Client: What surface does this minibinder cover on Exosporium protein C from Paenibacillus?

Consultant: A largely nonpolar strand face and its neighbouring loops. All structures and outcomes here are computed, not measured.

Client: The target is: MSQFLDARTSQNASYGNTISIPFPANTPAPIGQVGLNVTGAGGNIRVQFSGIAELAFPETPPFDSVIAFSVVRGAEVFPVAYALYSVSVNEANPNAVQVVTIEASDYNVPLPASNELVYTLYLFCTADATRIGIESFNAVAYSD

The starting binder, our initial template, is: SKEKDYMAVVVFMYYDEKKGRPKRGVLMAAPKEKYLKEVLKEMLKEVYKYKNLLKVEVFIYLIN

The two are predicted to dock like this:
């Protein structure tokens, strides 16, 4: 039976109030960070992630444009979770919007000496966009 | 001390013969400055495994 350890949320925007942050092509940005307390883990640690972002496209993006999420554990070089989407707005309306999510997990996680697992969510897009609307990152840790 | 952290992104394009169209892929990594060159080498090695590779672009972003 899994043991719950901790759950954390990093939220930039939610209901009613939107953000409007220029997001230049080919420029990754951290958009969320959480620190999970994993004290008392009795077995293998696993973590479940959920994240959401909304991008507006003021001009028609190239047909091969992509949006990527990357989750990085602590100071690790390579992400532990990743999501890639084709940009789905083929014909520009002014500020056409695409919502993207990441639902992913990290497993066989080494127990950190500090008893804290830090995860950072990065967003990347190959086309010029604007970050708008709802934007958040959540993580939940379990010990098996 | 104050070791700089980077986000390295490799964007590549290849022709997907199964779908009959070009497609893009993205690799992302967060190397420390002293390992940046080695990490980029490893990322490009993975990219070179793709058949019908059309274009490769590298972007480096300072994150601290």
């Amino acid at each position: 039976m899994s043991q719950f350890l901790d759950a954390r949320t990093s939220q930039n925007a939610s209901y009613g109030n939107t953000i409007s942050i220029p997001f230049p092509a080919n420029t990754p940005a951290p958009i969320g960070q959480v620190g999970l307390n994993v004290t008392g883990a009795g077995g293998n640690i696993r973590v479940q992630f959920s994240g959401i972002a909304e991008l507006a496209f003021p001009e028609t993006p190239p047909f091969d444009s992509v949006i990527a999420f990357s989750v990085v554990r602590g100071a690790e070089v390579f992400p532990v979770a990743y999501a890639l989407y084709s940009v789905s707005v083929n014909e520009a309306n002014p500020n056409a919007v695409q919502v993207v999510t990441i639902e992913a997990s990290d497993y066989n996680v080494p127990l950190p000496a500090s008893n804290e697992l830090v995860y950072t969510l990065y967003l990347f897009c190959t086309a010029d966009a604007t970050r708008i609307g709802i934007e958040s990152f959540n993580a939940v840790a379990y010990s098996d | 001390s104050k070791e700089k952290d980077y986000m390295a992104v490799v964007v590549f394009m290849y022709y997907d013969e199964k779908k009959g169209r070009p497609k893009r892929g993205v690799l992302m990594a967060a190397p420390k400055e002293k390992y940046l060159k080695e990490v980029l080498k490893e990322m490009l090695k993975e990219v070179y495994k793709y058949k019908n590779l059309l274009k490769v672009e590298v972007f480096i972003y300072l994150i601290n």

What happens to binding if we swap the binder's Ala30 for leucine, Ala30Leu?

Consultant: It is predicted to improve. This second-strand position keeps its backbone hydrogen bond with target Val77, while the longer side chain reaches target Val72 and Tyr122, plausibly burying more nonpolar surface. Leu30 joins the template.

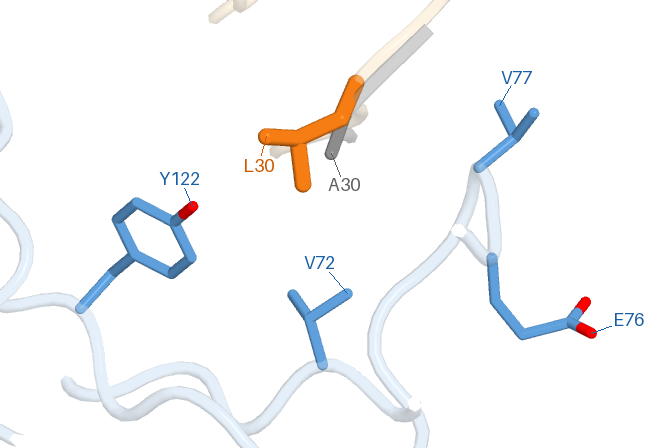
Ala30Leu near target Val72, Val77 and Tyr122, with the old side chain gray, the new orange and target residues blue. Here and below, any dashes link polar atoms that lie close in one sampled model; the text follows the consensus of the predictions, so the two can differ.

Client: Would Met28Leu + Ala29Val make it worse or better?

Consultant: Far worse, with no reliable pose predicted. In the template's second strand, Met28 meets target Ser70 and Tyr122, and Ala29 meets target Val77 and Phe78. Branched replacements may fit poorly, but neither swap can be blamed individually.

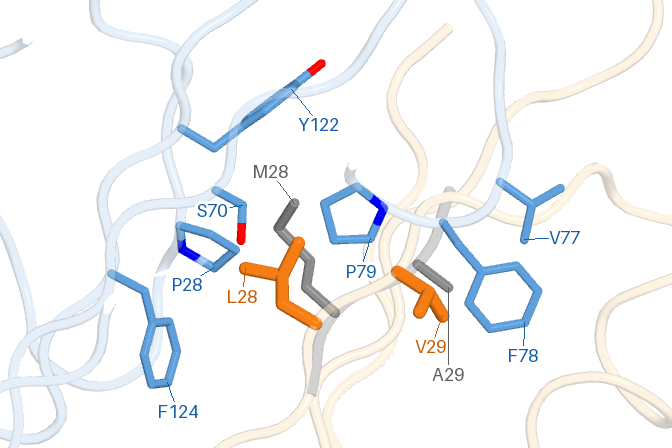
Met28Leu + Ala29Val near target Ser70, Val77, Phe78 and Tyr122.

Client: Would Met28Ile be preferred over the template?

Consultant: No, the template is predicted to bind better. The residue trades target Ser70 and Tyr122 for Pro79 and a backbone hydrogen bond to Tyr82. Flexible, unbranched methionine probably fits this spot more easily.

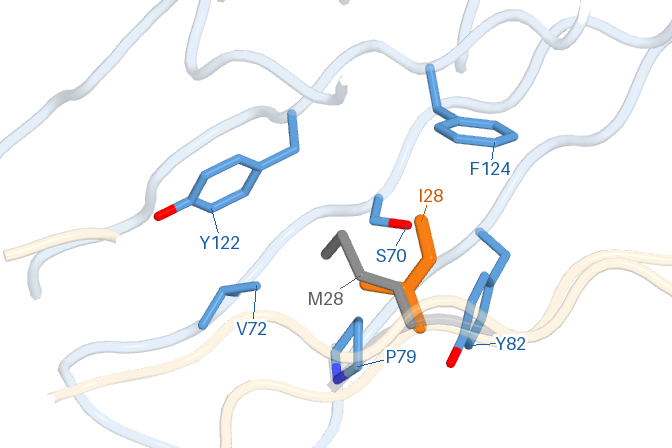
Met28Ile near target Ser70, Pro79, Tyr82 and Tyr122.

Client: Is Val11Ile a gain or a loss?

Consultant: A predicted loss. This first-strand residue keeps target Phe124 but loses Thr126, and the binder's Val26 and Met28 shed contacts, though Met28 picks up target Phe124. The extra bulk may unsettle the packing.

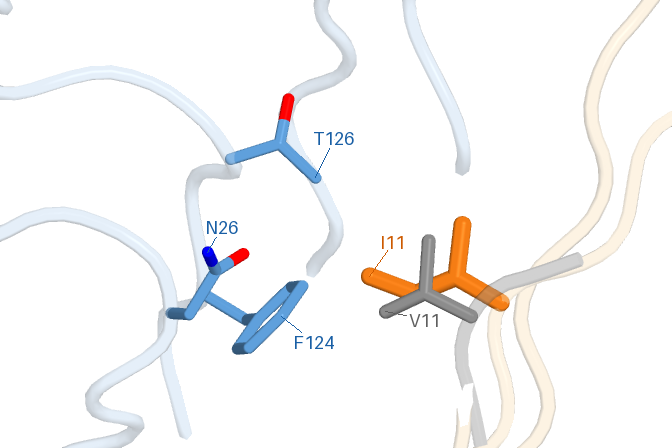
Val11Ile beside target Phe124 and Thr126.

Client: What happens with Met7Leu?

Consultant: Predicted binding weakens. Both side chains reach from the first strand to target Pro28 and Tyr122, so the contacts don't explain it.

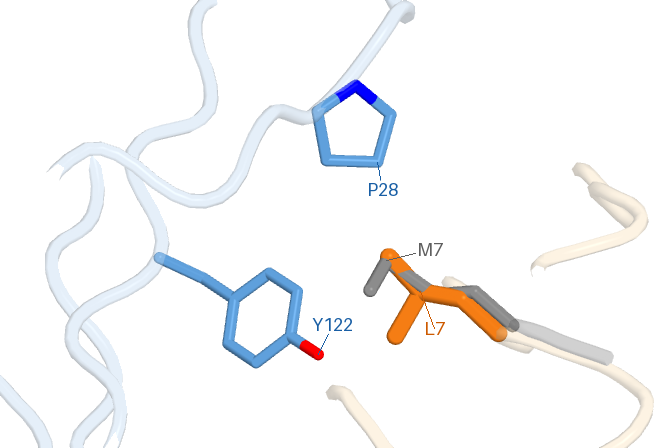
Met7Leu beside target Pro28 and Tyr122.

Client: Would Tyr61His make it worse or better?

Consultant: Better, by prediction. The smaller third-strand ring still rests on target Thr27 and Pro28, without tyrosine's hydrogen bond to the target's Asn26 backbone. Binder Met28 shifts from target Tyr122 to Phe124. None of this clearly explains the gain, but His61 enters the template.

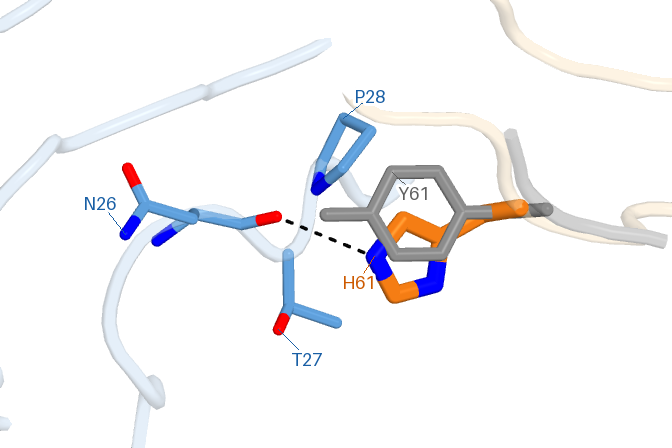
Tyr61His beside target Asn26, Thr27 and Pro28.

Client: Would Met13Lys + Val26Ile be preferred?

Consultant: No, predicted binding is about equal, so the template stays. In the first strand, Lys13 replaces packing on target Asp64 with a salt bridge. In the second, Ile26 keeps target Ala68 and Leu84 and adds Phe124. Lost contacts at binder Val11 and Met28 may offset these additions.

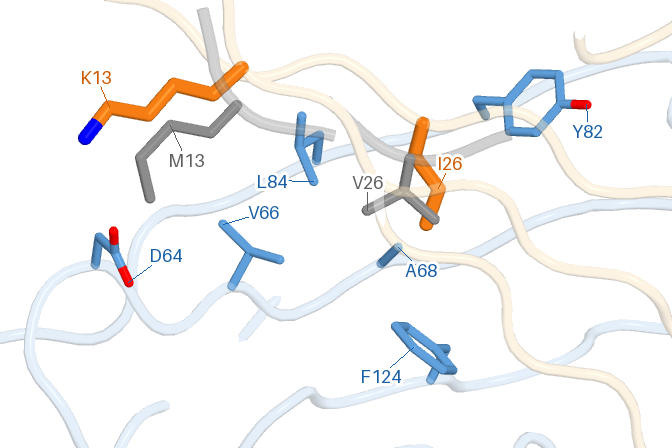
Met13Lys + Val26Ile near target Asp64, Ala68, Leu84 and Phe124.

Client: Is the next step, Val26Trp, a gain or a loss?

Consultant: A large predicted loss. Tryptophan keeps target Ala68 and Leu84 and adds Phe69, Ser70, Tyr82 and Phe124, while binder Met28 leaves target Phe124. The ring probably crowds a site suited to something compact, so more contact need not mean better fit.

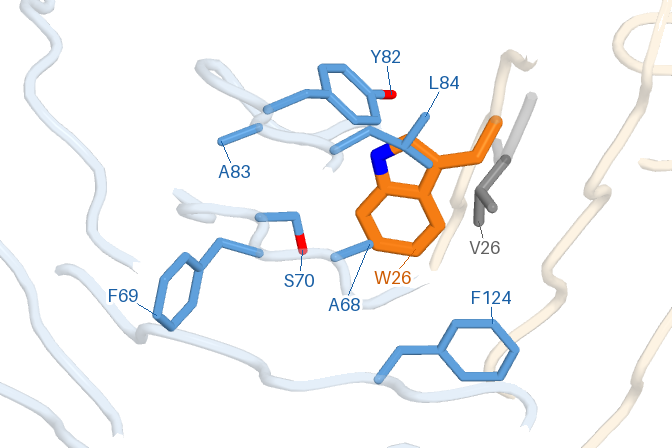
Val26Trp among target Ala68, Phe69, Ser70, Tyr82, Leu84 and Phe124.

Client: What happens with Met13Asp + Gly25Pro?

Consultant: Predicted binding gets far weaker, and no dependable pose emerges. Met13 lies against target Asp64 in the template, and Gly25 grazes target Leu84. Proline lacks a backbone NH and could disrupt the second strand, though this step cannot separate the swaps.

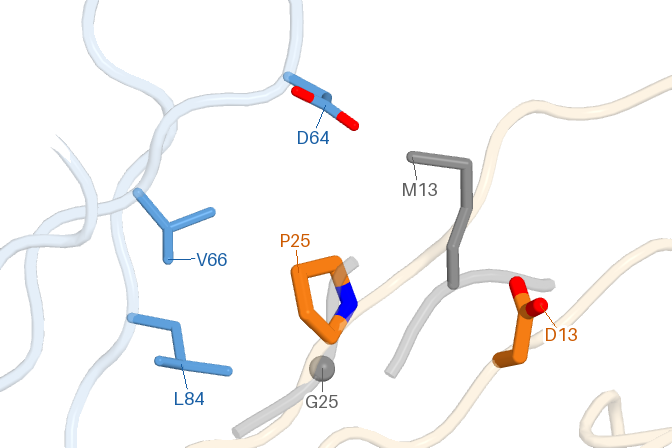
Met13Asp + Gly25Pro near target Asp64 and Leu84.

Client: Would Val26Glu make it worse or better?

Consultant: Far worse, with no convincing complex predicted. Valine sits against target Ala68 and Leu84, nonpolar neighbours that probably cannot compensate for burying a charge.

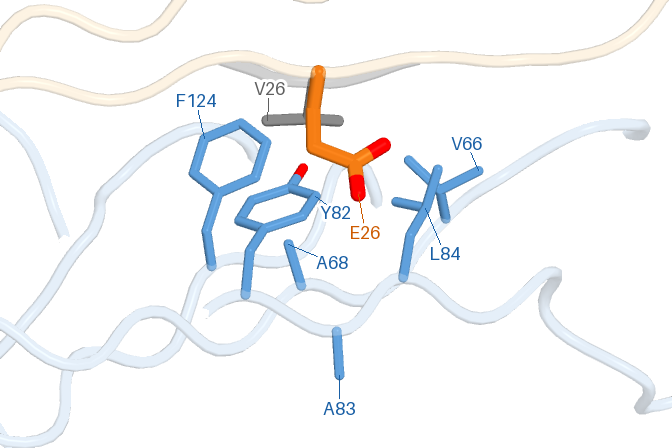
Val26Glu laid onto the template's pose, near target Ala68 and Leu84.

Client: Would Val9Ala + Ala29Gly be preferred?

Consultant: No, the template is predicted to bind far better. First-strand position 9 keeps target Phe124 but loses Pro28, while Gly29 loses target Phe78 and only brushes Val77. Binder Met43 newly reaches that Phe78. Trimming both side chains probably leaves gaps, though each one's share is unknown.

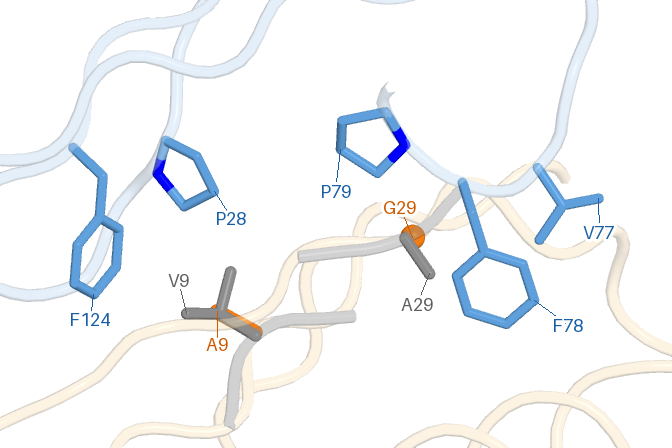
Val9Ala + Ala29Gly near target Pro28, Val77, Phe78 and Phe124.

Client: Is Tyr35Asp a gain or a loss?

Consultant: A predicted gain, and Asp35 joins the template. Neither residue at this first-helix position touches the target consistently, so contacts offer no explanation.

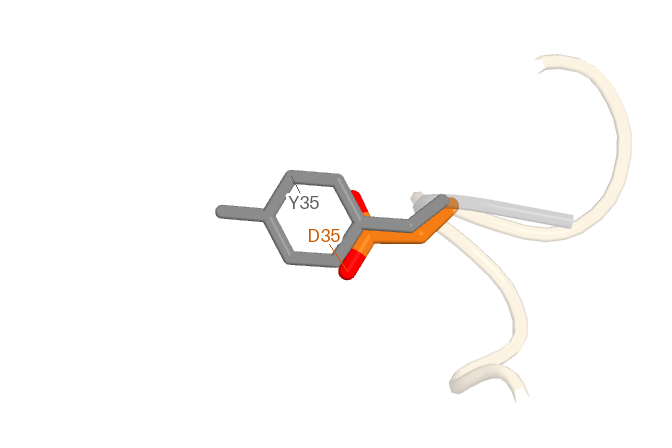
Tyr35Asp, with no target residue close enough to draw.

Client: What happens with Gly25Val?

Consultant: Predicted binding weakens. Valine only skims target Tyr82 and Leu84, although binder Val26 gains a backbone hydrogen bond to that tyrosine. Together with the proline variant, this suggests the strand prefers glycine's flexibility or small size here.

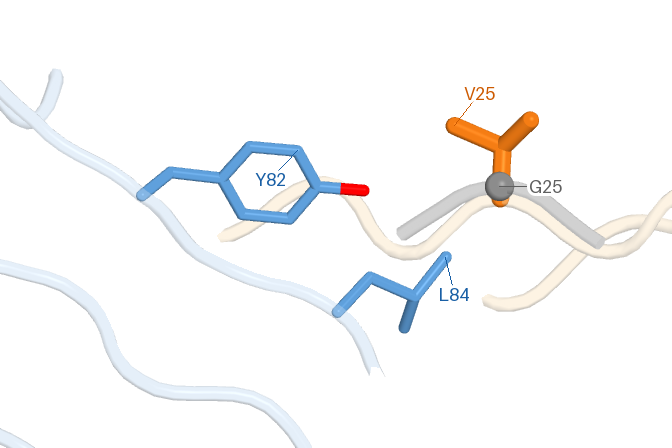
Gly25Val near target Tyr82 and Leu84.

Client: Would Met13Asp + Pro31Ala make it worse or better?

Consultant: Better, by prediction, and both swaps enter the template. Asp13 replaces packing with a like charge near target Asp64, normally unfavourable, while second-strand position 31 loses its faint touch on target Val77. Binder Val26 trades target Ala68 for Phe124 and a backbone hydrogen bond to Tyr82, and binder Leu30 moves from target Val72 and Tyr122 to Ala75. Removing proline may let the strand resettle, but neither swap is isolated. Tolerance of Asp13 does point toward Gly25Pro in the earlier loss.

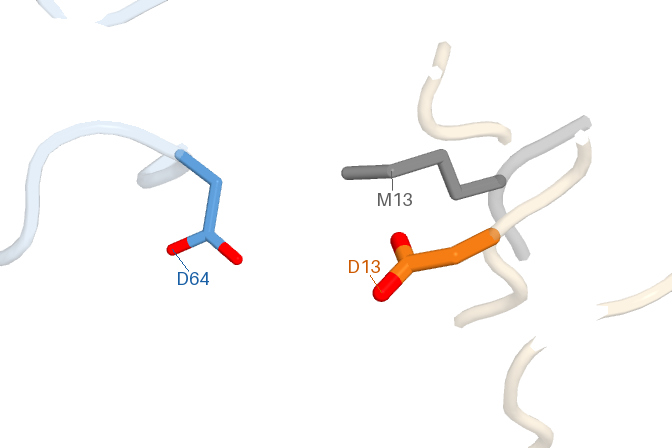
Met13Asp beside target Asp64.

Client: Would Ala29Lys be preferred?

Consultant: No, the template is predicted to bind far better, and the variant finds no credible pose. Alanine nestles against target Val77 and Phe78, where lysine is probably too long and charged. The paired valine and glycine variants also fit a preference for alanine.

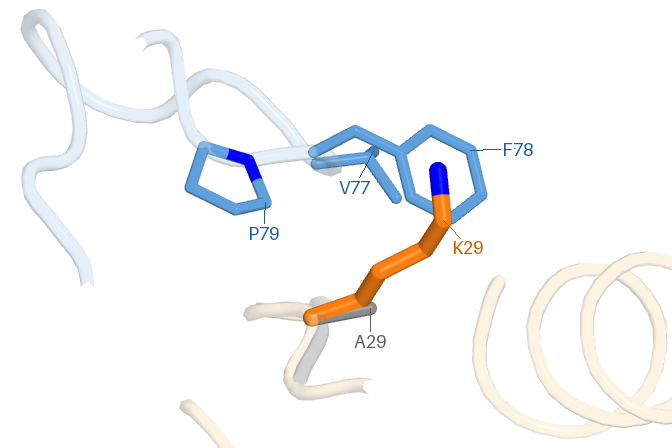
Ala29Lys laid onto the template's pose, near target Val77 and Phe78.

Client: Is Phe59Asn a gain or a loss?

Consultant: A predicted loss. Both third-strand residues touch target Asn26, so the contacts say little, though the ring may offer a broader packing surface.

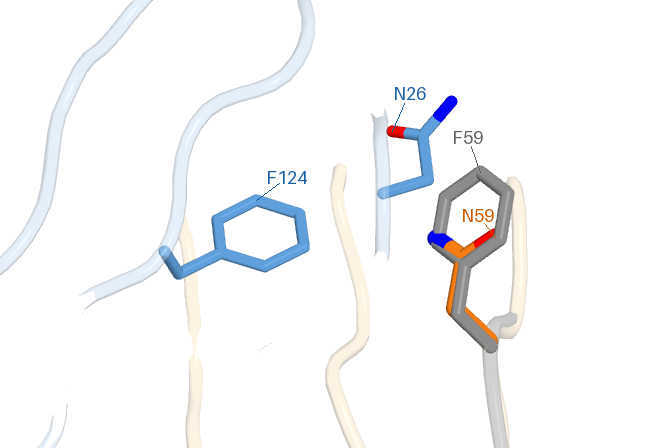
Phe59Asn near target Asn26 and Phe124.

Client: What happens with Ile63Lys?

Consultant: Predicted binding weakens. Isoleucine, in a binder loop, rests on target Tyr122, which lysine hardly reaches. Binder Val26 and Met28 gain target Ala68, but the hydrogen bond to target Tyr82 and the Ala75 contact disappear. Nonpolar cover probably suits that Tyr122 ring better.

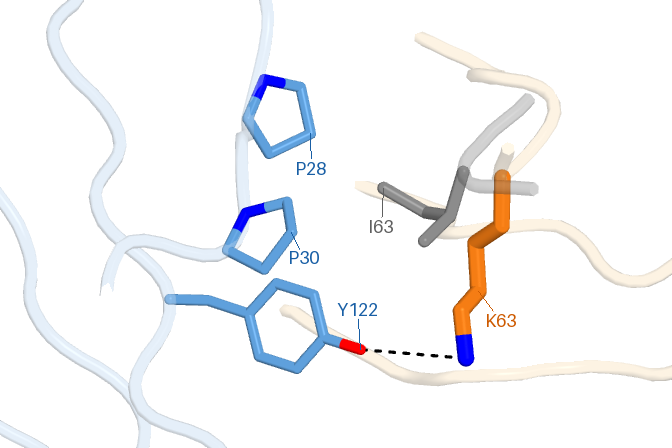
Ile63Lys near target Pro28, Pro30 and Tyr122.

Client: Which design is best overall?

Consultant: The one carrying Met13Asp + Ala30Leu + Pro31Ala + Tyr35Asp + Tyr61His. It is predicted to bind far better than the start, through a confidently modelled interface in which His61 also hydrogen-bonds to the target's Asn26 backbone.

Its sequence is: SKEKDYMAVVVFDYYDEKKGRPKRGVLMALAKEKDLKEVLKEMLKEVYKYKNLLKVEVFIHLIN

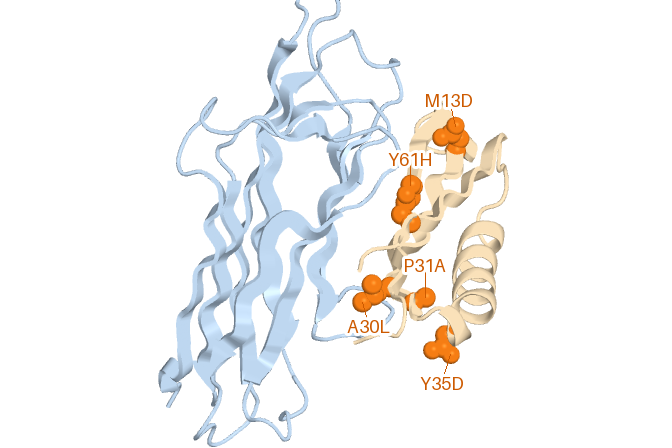
The final complex, target pale blue and binder pale orange, with side chains that differ from the start as orange spheres.

Client: So what does this target want from a binder?

Consultant: The predictions favor closely fitted nonpolar side chains. Binder Met7, Val9, Val11 and Ile63 cover target Pro28, Tyr122, Phe124 and Thr126. The second strand does best with glycine at 25, a compact hydrophobe at 26, methionine at 28, alanine at 29 against target Val77 and Phe78, and leucine at 30, backbone-bonded to that Val77. Binder Phe59 and His61 supply rings along the target's Asn26 to Pro28 loop, and binder Arg24 keeps its salt bridge with target Asp64, though it is never varied.

Binder position 13 appears to tolerate either charge. The predictions disfavor charge at binder positions 26, 29 and 63, extra bulk at 11 and 25, tryptophan at 26, branching at 7 and 28, and trimming 9 and 29 together.